Scientist: The starting design is a 67-residue minibinder against a YopX family protein from Prevotella sp. E13-27.

Target: MRKYKFRGQDVNGWHYGDLQHRKTVLLHRVGITIDNRGTTVFYTCNPDSIGIGTGIMDINARKASDTINEIFEGDILRMPDREFFHSEIIGLVVYFNGSFVIASDPDNIETCSKWNLYDAVHGEKAYVIGNIMENPELLRGYKQEQSKT

Starting design: DEKEKEIAEVFKEVKEEHPIQQQIREAYSILKIFGIDDKKGIELVEKYFPDQPEVSKEFVKYVKKMQ

Co-folded model of the target and the binder:
């Protein structure tokens, strides 16, 4: 059975594991559970940080590291500039209409430009440059630059 | 009041699931996620971790470190 991986962020960083919701009358917590030597530990996370692993690896990563990491919902990828396009494309990894895509403007998901994530990574050399929690300016900067032209 | 009681149940959960150093980090994270200011957070930790005065002391240190 294939096991799904989630991530979530708190003030102490990222946690990777199973998604769990814990609800009371007034408090709804979403977070990540990790098995620690027979004990399950729950990390309450920012709900906006929760993302599922895509199963697609960041094989084009431009970091000085031999570790190839899984791409998650909420990651921000760059599709390198090509002669044909004359500009770089930056977008957010989201799940849309049955697949993971790189979305140029997630606030307008139905109409924005979108690229299949697998094809972008394997065919267009797309790579992770950040994520929406830590680097939200990467999307706004791209939109701001476009609106200036 | 009712929110305070629910936070107490969450802290009991944290106490049972986490090692002491992680209890401090998790308590702080929960308070920040629910928008409870540092002063009120210290009061709650002191009130709901009375059996573990080291947790309260380390929590105060942790709050100052994170500022």
């Amino acid at each position: 059975m294939r096991k799904y991986k989630f991530r979530g962020q708190d003030v102490n960083g990222w946690h990777y594991g199973d998604l769990q919701h814990r609800k009371t009358v007034l408090l709804h917590r979403v977070g990540i559970t990790i098995d620690n030597r027979g004990t399950t530990v729950f990390y309450t996370c920012n709900p906006d940080s929760i993302g599922i692993g895509t199963g697609i690896m960041d094989i084009n990563a431009r970091k000085a590291s031999d570790t190839i990491n899984e791409i998650f919902e909420g990651d921000i990828l760059r599709m390198p500039d090509r002669e044909f396009f004359h500009s770089e494309i930056i977008g957010l990894v989201v799940y849309f209409n049955g697949s993971f895509v790189i979305a140029s403007d997630p606030d307008n998901i139905e109409t924005c430009s979108k690229w299949n994530l697998y094809d972008a990574v394997h065919g267009e050399k797309a790579y992770v440059i950040g994520n929406i929690m830590e680097n939200p300016e990467l999307l706004r900067g791209y939109k701001q630059e476009q609106s200036k032209t | 009041d009712e929110k305070e009681k629910e936070i107490a149940e969450v802290f009991k959960e944290v106490k049972e699931e986490h090692p002491i150093q992680q209890q401090i980090r998790e308590a702080y994270s929960i308070l920040k996620i629910f928008g409870i200011d540092d002063k009120k957070g210290i009061e709650l930790v002191e009130k709901y971790f009375p059996d573990q005065p080291e947790v309260s002391k380390e929590f105060v240190k942790y709050v100052k470190k994170m500022q």

How does it sit?

Colleague: All structures and binding effects here are computed, not measured. On binder helix 1, E6 hydrogen-bonds to the target's T24–L27 loop, while E13 and E17 form salt bridges with target R22. The binder's H18 lies against target V41 and Y43, and helix 2 covers target D10–N12, T44 and C45. Each round starts from the parent sequence, the best design so far.

Scientist: How would binding shift if the binder took on V10->W + E17->Y?

Colleague: It would likely weaken sharply, with no reliable pose predicted. V10 rested against target R29, and E17 bound target R22 and the F42 backbone. Lost charge pairing or added bulk could be responsible.

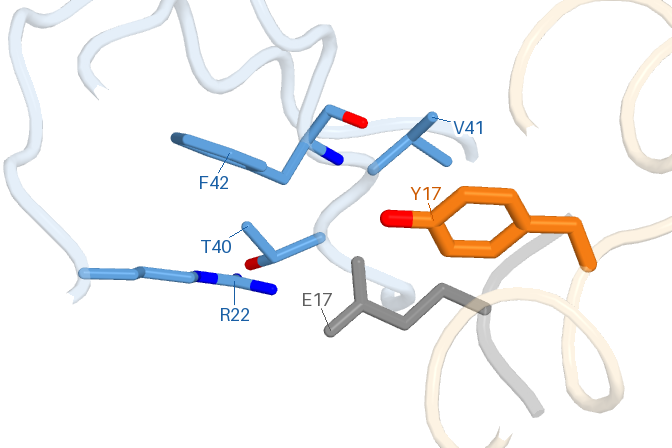
E17->Y laid onto the parent's pose near target R22 and F42, with the old side chain gray, the new one orange and target residues blue. The close-ups each come from a single predicted structure, whose polar contacts are dashed; the text goes by what most predictions agree on, which may be fewer bonds.

Scientist: What does E17->L + S29->D do to affinity?

Colleague: It lowers predicted affinity greatly, leaving the placement uncertain. Leucine cannot form E17's salt bridge, and aspartate puts a negative charge where S29 touched target D10, inviting repulsion.

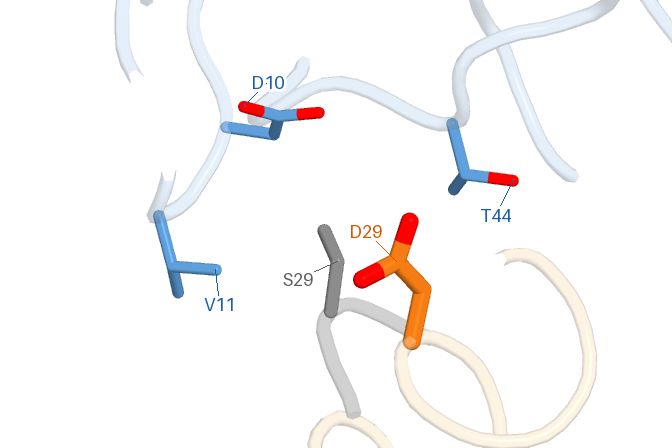
S29->D beside target D10, V11 and T44.

Scientist: Is binding preserved, improved or reduced following K3->F + A27->L?

Colleague: Improved, in the prediction, so both enter the parent sequence. F3 meets target L27 as lysine did, and its greasy ring plausibly suits that leucine better, although E6 loses some contact with target T24 and V25. Binder position 27 has no lasting target contact either way, but could contribute through the fold.

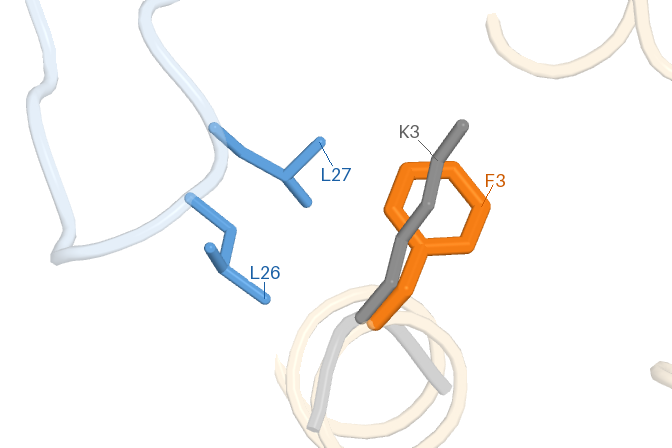
K3->F beside target L26 and L27.

Scientist: Up, down or flat for F34->L + K57->E?

Colleague: Predicted binding goes up, and both carry forward. F34 touched target L27 and R29, whereas L34 touches only L27 here. Binder position 57 stays off the interface, and E26 loses a hydrogen bond to target T44's backbone. These contacts don't explain the gain.

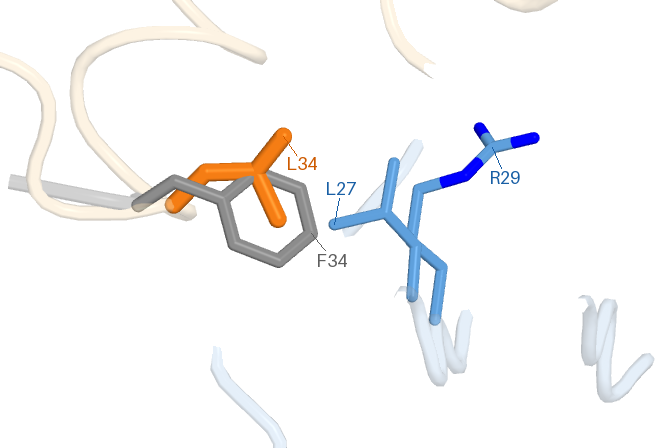
F34->L near target L27 and R29.

Scientist: Would binding shift with V10->A + V60->L?

Colleague: Probably not, so the parent stays. The smaller alanine only grazes target R29, and binder position 60 remains off the interface. F3 and E6 gain contact with target L26 and T24 respectively, perhaps compensating.

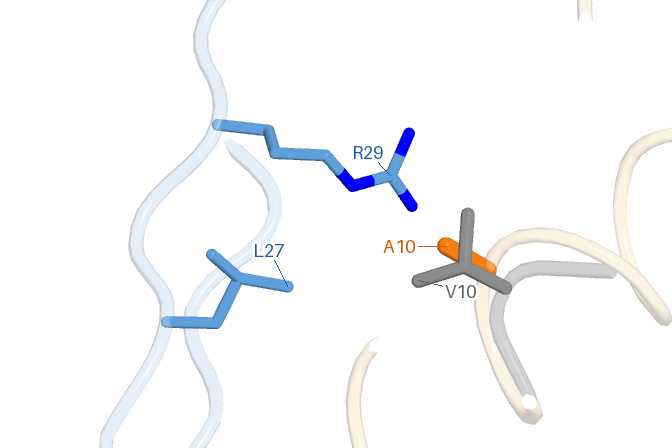
V10->A near target L27 and R29.

Scientist: What does E13->W + E17->Y + Q22->Y do to affinity?

Colleague: The expected affinity falls steeply, and no dependable pose emerges. E13 paired with target R22 and R29, E17 with R22, and the binder's Q22 hydrogen-bonded to target Y43. Neutral rings probably make poor substitutes for acids facing those arginines.

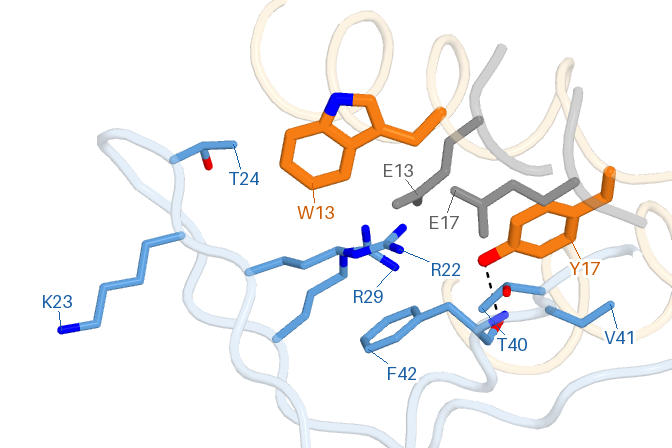
E17->Y and E13->W near target R22, R29 and F42.

Scientist: Is binding preserved, improved or reduced following D1->S + H18->F + Q52->E?

Colleague: It is predicted to improve, and all three join the parent. F18 keeps histidine's contact with target V41 and Y43 but drops its hydrogen bond to the F42 backbone. Binder Q22 and R25 also lose hydrogen bonds, to target Y43 and N12. A less polar ring may suit this patch, though the replacements at 1 and 52, away from the interface, could also contribute.

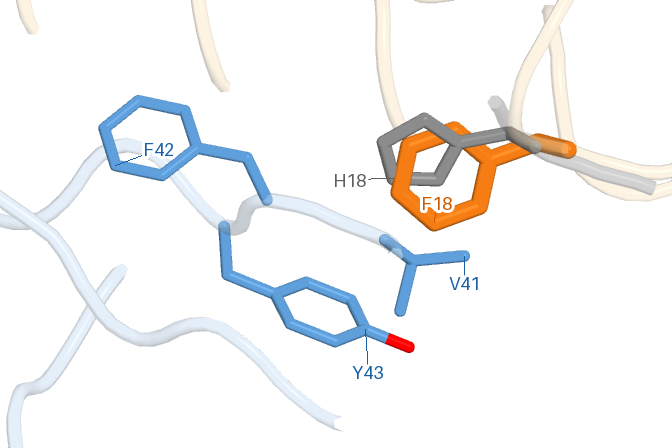
H18->F beside target V41, F42 and Y43.

Scientist: Up, down or flat for I7->Y + E13->Y + R25->Q?

Colleague: Far down in the prediction, without a settled pose. I7 only brushed target L27, and R25 lay against target N12. Losing E13's salt bridges is a plausible cause, but it isn't isolated.

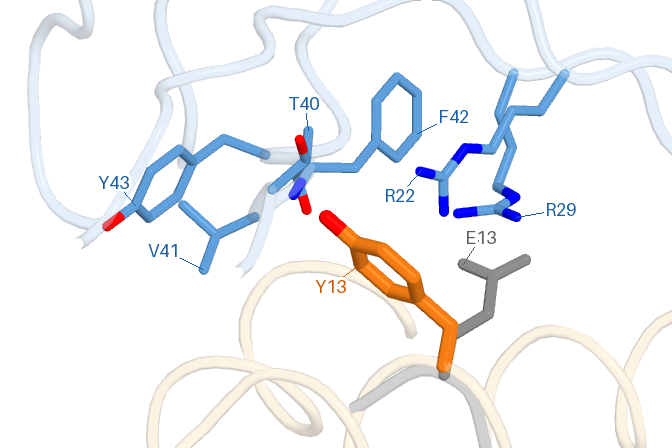
E13->Y laid onto the parent's pose near target R22 and R29.

Scientist: How would binding shift with E6->L + E17->W + E26->K?

Colleague: It would likely weaken drastically, and the docking becomes unreliable. Lysine might ease the repulsion between binder E26 and target D10, but any benefit is hidden. Leucine cannot make E6's hydrogen bonds to the target loop, and tryptophan lacks E17's charge for target R22.

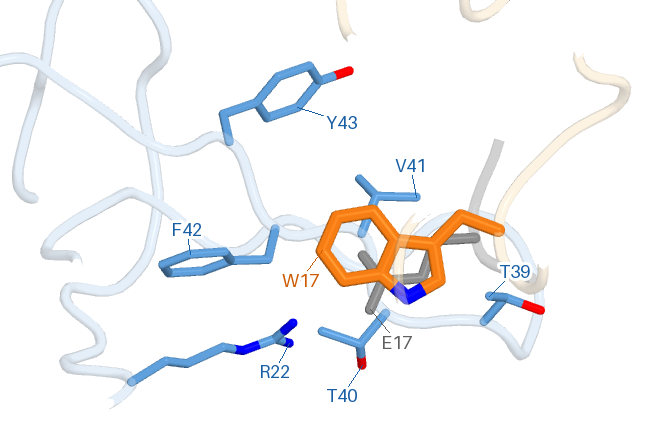
E17->W laid onto the parent's pose near target R22, V41 and F42.

Scientist: What does E6->K + R25->Y do to affinity?

Colleague: It lowers modelled affinity severely, with no trustworthy pose. E6's carboxylate can accept hydrogen bonds from the backbone of target V25, L26 and L27, while lysine's amine donates them. Swapping the arginine against target N12 for tyrosine may hurt too.

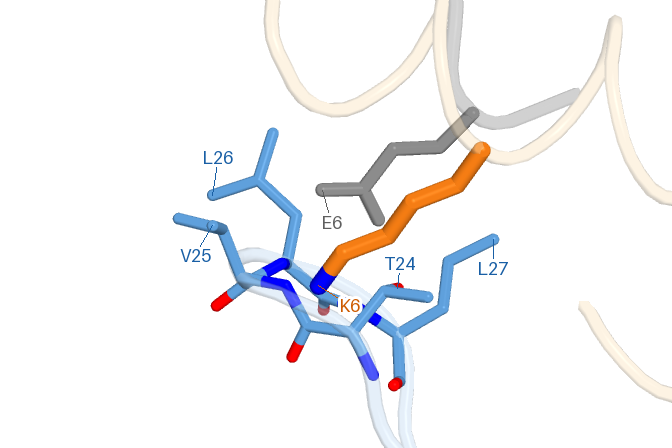
E6->K laid onto the parent's pose at target T24–L27.

Scientist: Is binding preserved, improved or reduced following E13->W + R25->L + E26->I?

Colleague: Greatly reduced, by prediction, with the placement unresolved. Charged residues facing the target's arginines, N12 and Y43 all turn hydrophobic. Losing E13's salt bridges probably matters, although the causes can't be separated.

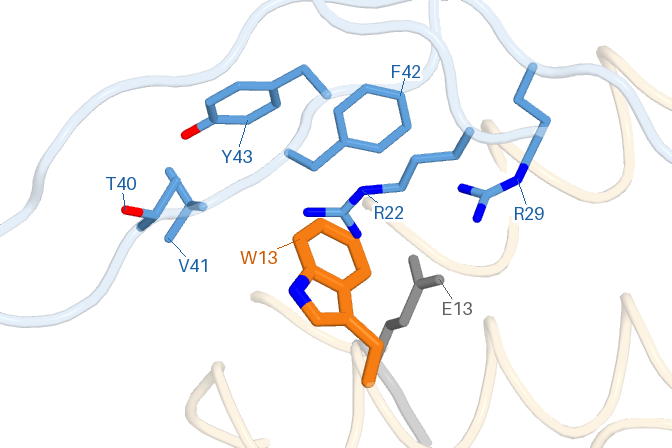
E13->W laid onto the parent's pose near target R22 and R29.

Scientist: Up, down or flat for F3->V + E6->L?

Colleague: Computed binding goes far down, and no clear pose remains. Valine offers target L27 less surface than phenylalanine. Leucine could touch the greasy target loop but cannot replace E6's hydrogen bonds to it.

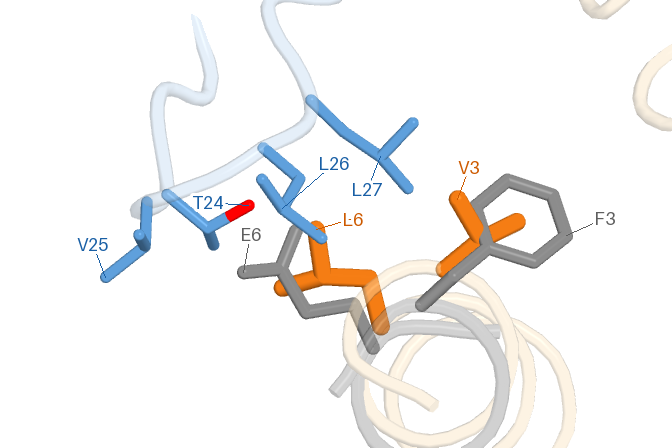
E6->L and F3->V laid onto the parent's pose at target T24–L27.

Scientist: How would binding shift with E2->I + E17->A?

Colleague: It would likely weaken a great deal, though a pose is still predicted. I2 touches target L26 as glutamate did, but A17 loses hold of target R22, V41 and F42. Other contacts rearrange, with binder S29 moving from target D10 to V11. Since alanine adds no bulk, the missing glutamate is the likeliest explanation.

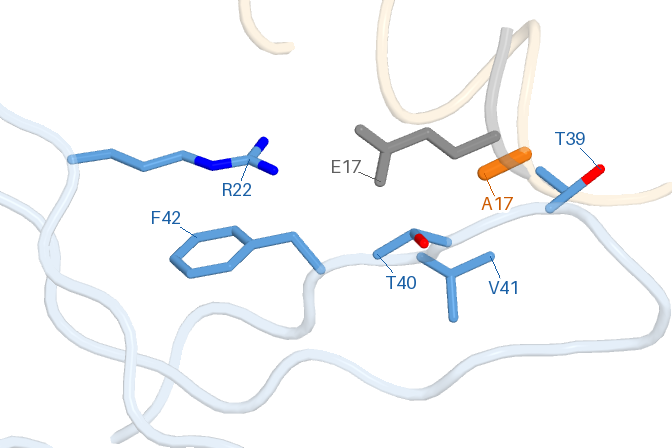
E17->A near target R22, V41 and F42.

Scientist: What does E16->K + Y28->H do to affinity?

Colleague: It lowers predicted affinity. Binder position 16 has no lasting target contact either way, while H28 scarcely reaches target V11, which tyrosine covered. Binder S29 again trades its hydrogen bond from target D10 to V11. The smaller ring may be at fault, or the added positive charge.

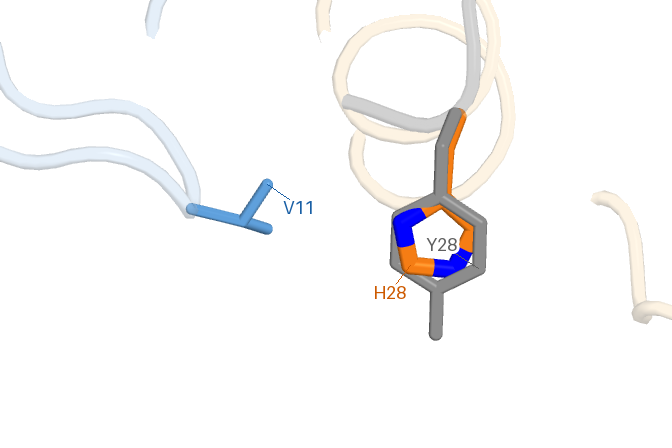
Y28->H beside target V11.

Scientist: Is binding preserved, improved or reduced following E2->Q + V10->P + E16->L?

Colleague: It is expected to be heavily reduced, with no credible pose. E2 touched target L26, V10 touched target R29, and E16 was off the interface. The variant with alanine at 10 held steady, so proline disrupting helix 1 seems likelier than a need for valine.

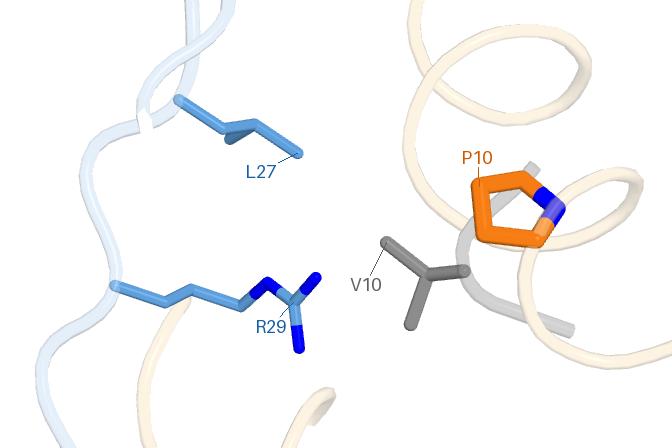
V10->P laid onto the parent's pose near target L27 and R29.

Scientist: Up, down or flat for I30->A + K32->Q?

Colleague: Steeply down in the prediction, with the pose in doubt. K32 lay against target V11, and I30 only skimmed target T44. Such modest contacts hardly explain the drop, though I30 might support the binder's fold.

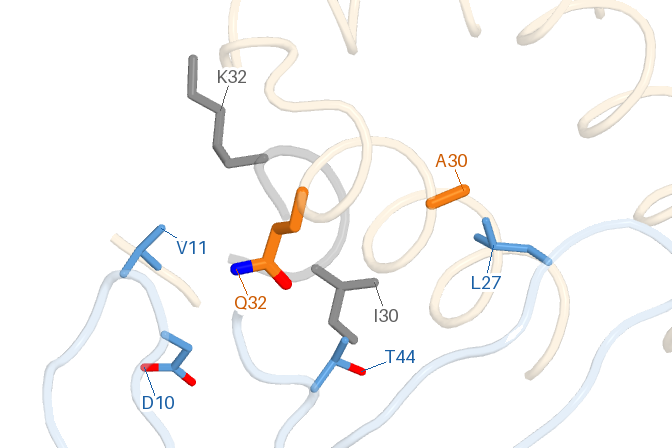
K32->Q and I30->A near target D10, V11, L27 and T44.

Scientist: Which design comes out best overall?

Colleague: The one carrying D1->S + K3->F + H18->F + A27->L + F34->L + Q52->E + K57->E. It is predicted to bind far better than the start, with a confidently modelled interface.

Final design: SEFEKEIAEVFKEVKEEFPIQQQIRELYSILKILGIDDKKGIELVEKYFPDEPEVSEEFVKYVKKMQ

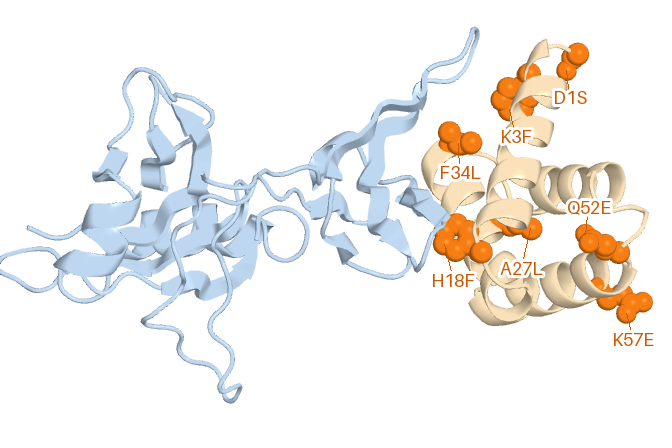
The final complex, with the target pale blue, the binder pale orange and side chains that differ from the start as orange spheres.

Scientist: So what does this target want from a binder?

Colleague: The predictions favor glutamates at binder position 6, for the target's T24–L27 loop, and at 13 and 17, for its arginines. Every variant replacing one fared far worse, though always alongside other replacements.

Around those, they favor hydrophobic side chains, each adopted as part of a group: F3 against target L27, F18 against V41 and Y43, and L34, which ends up against R29. On helix 2, they support keeping R25 at target N12, Y28 and K32 at V11, and neutral S29 at D10, with I30 retained and I33 covering T44–N46.

They argue against swapping the key glutamates for hydrophobic or positive residues, and suggest avoiding proline within helix 1 or another acid beside target D10.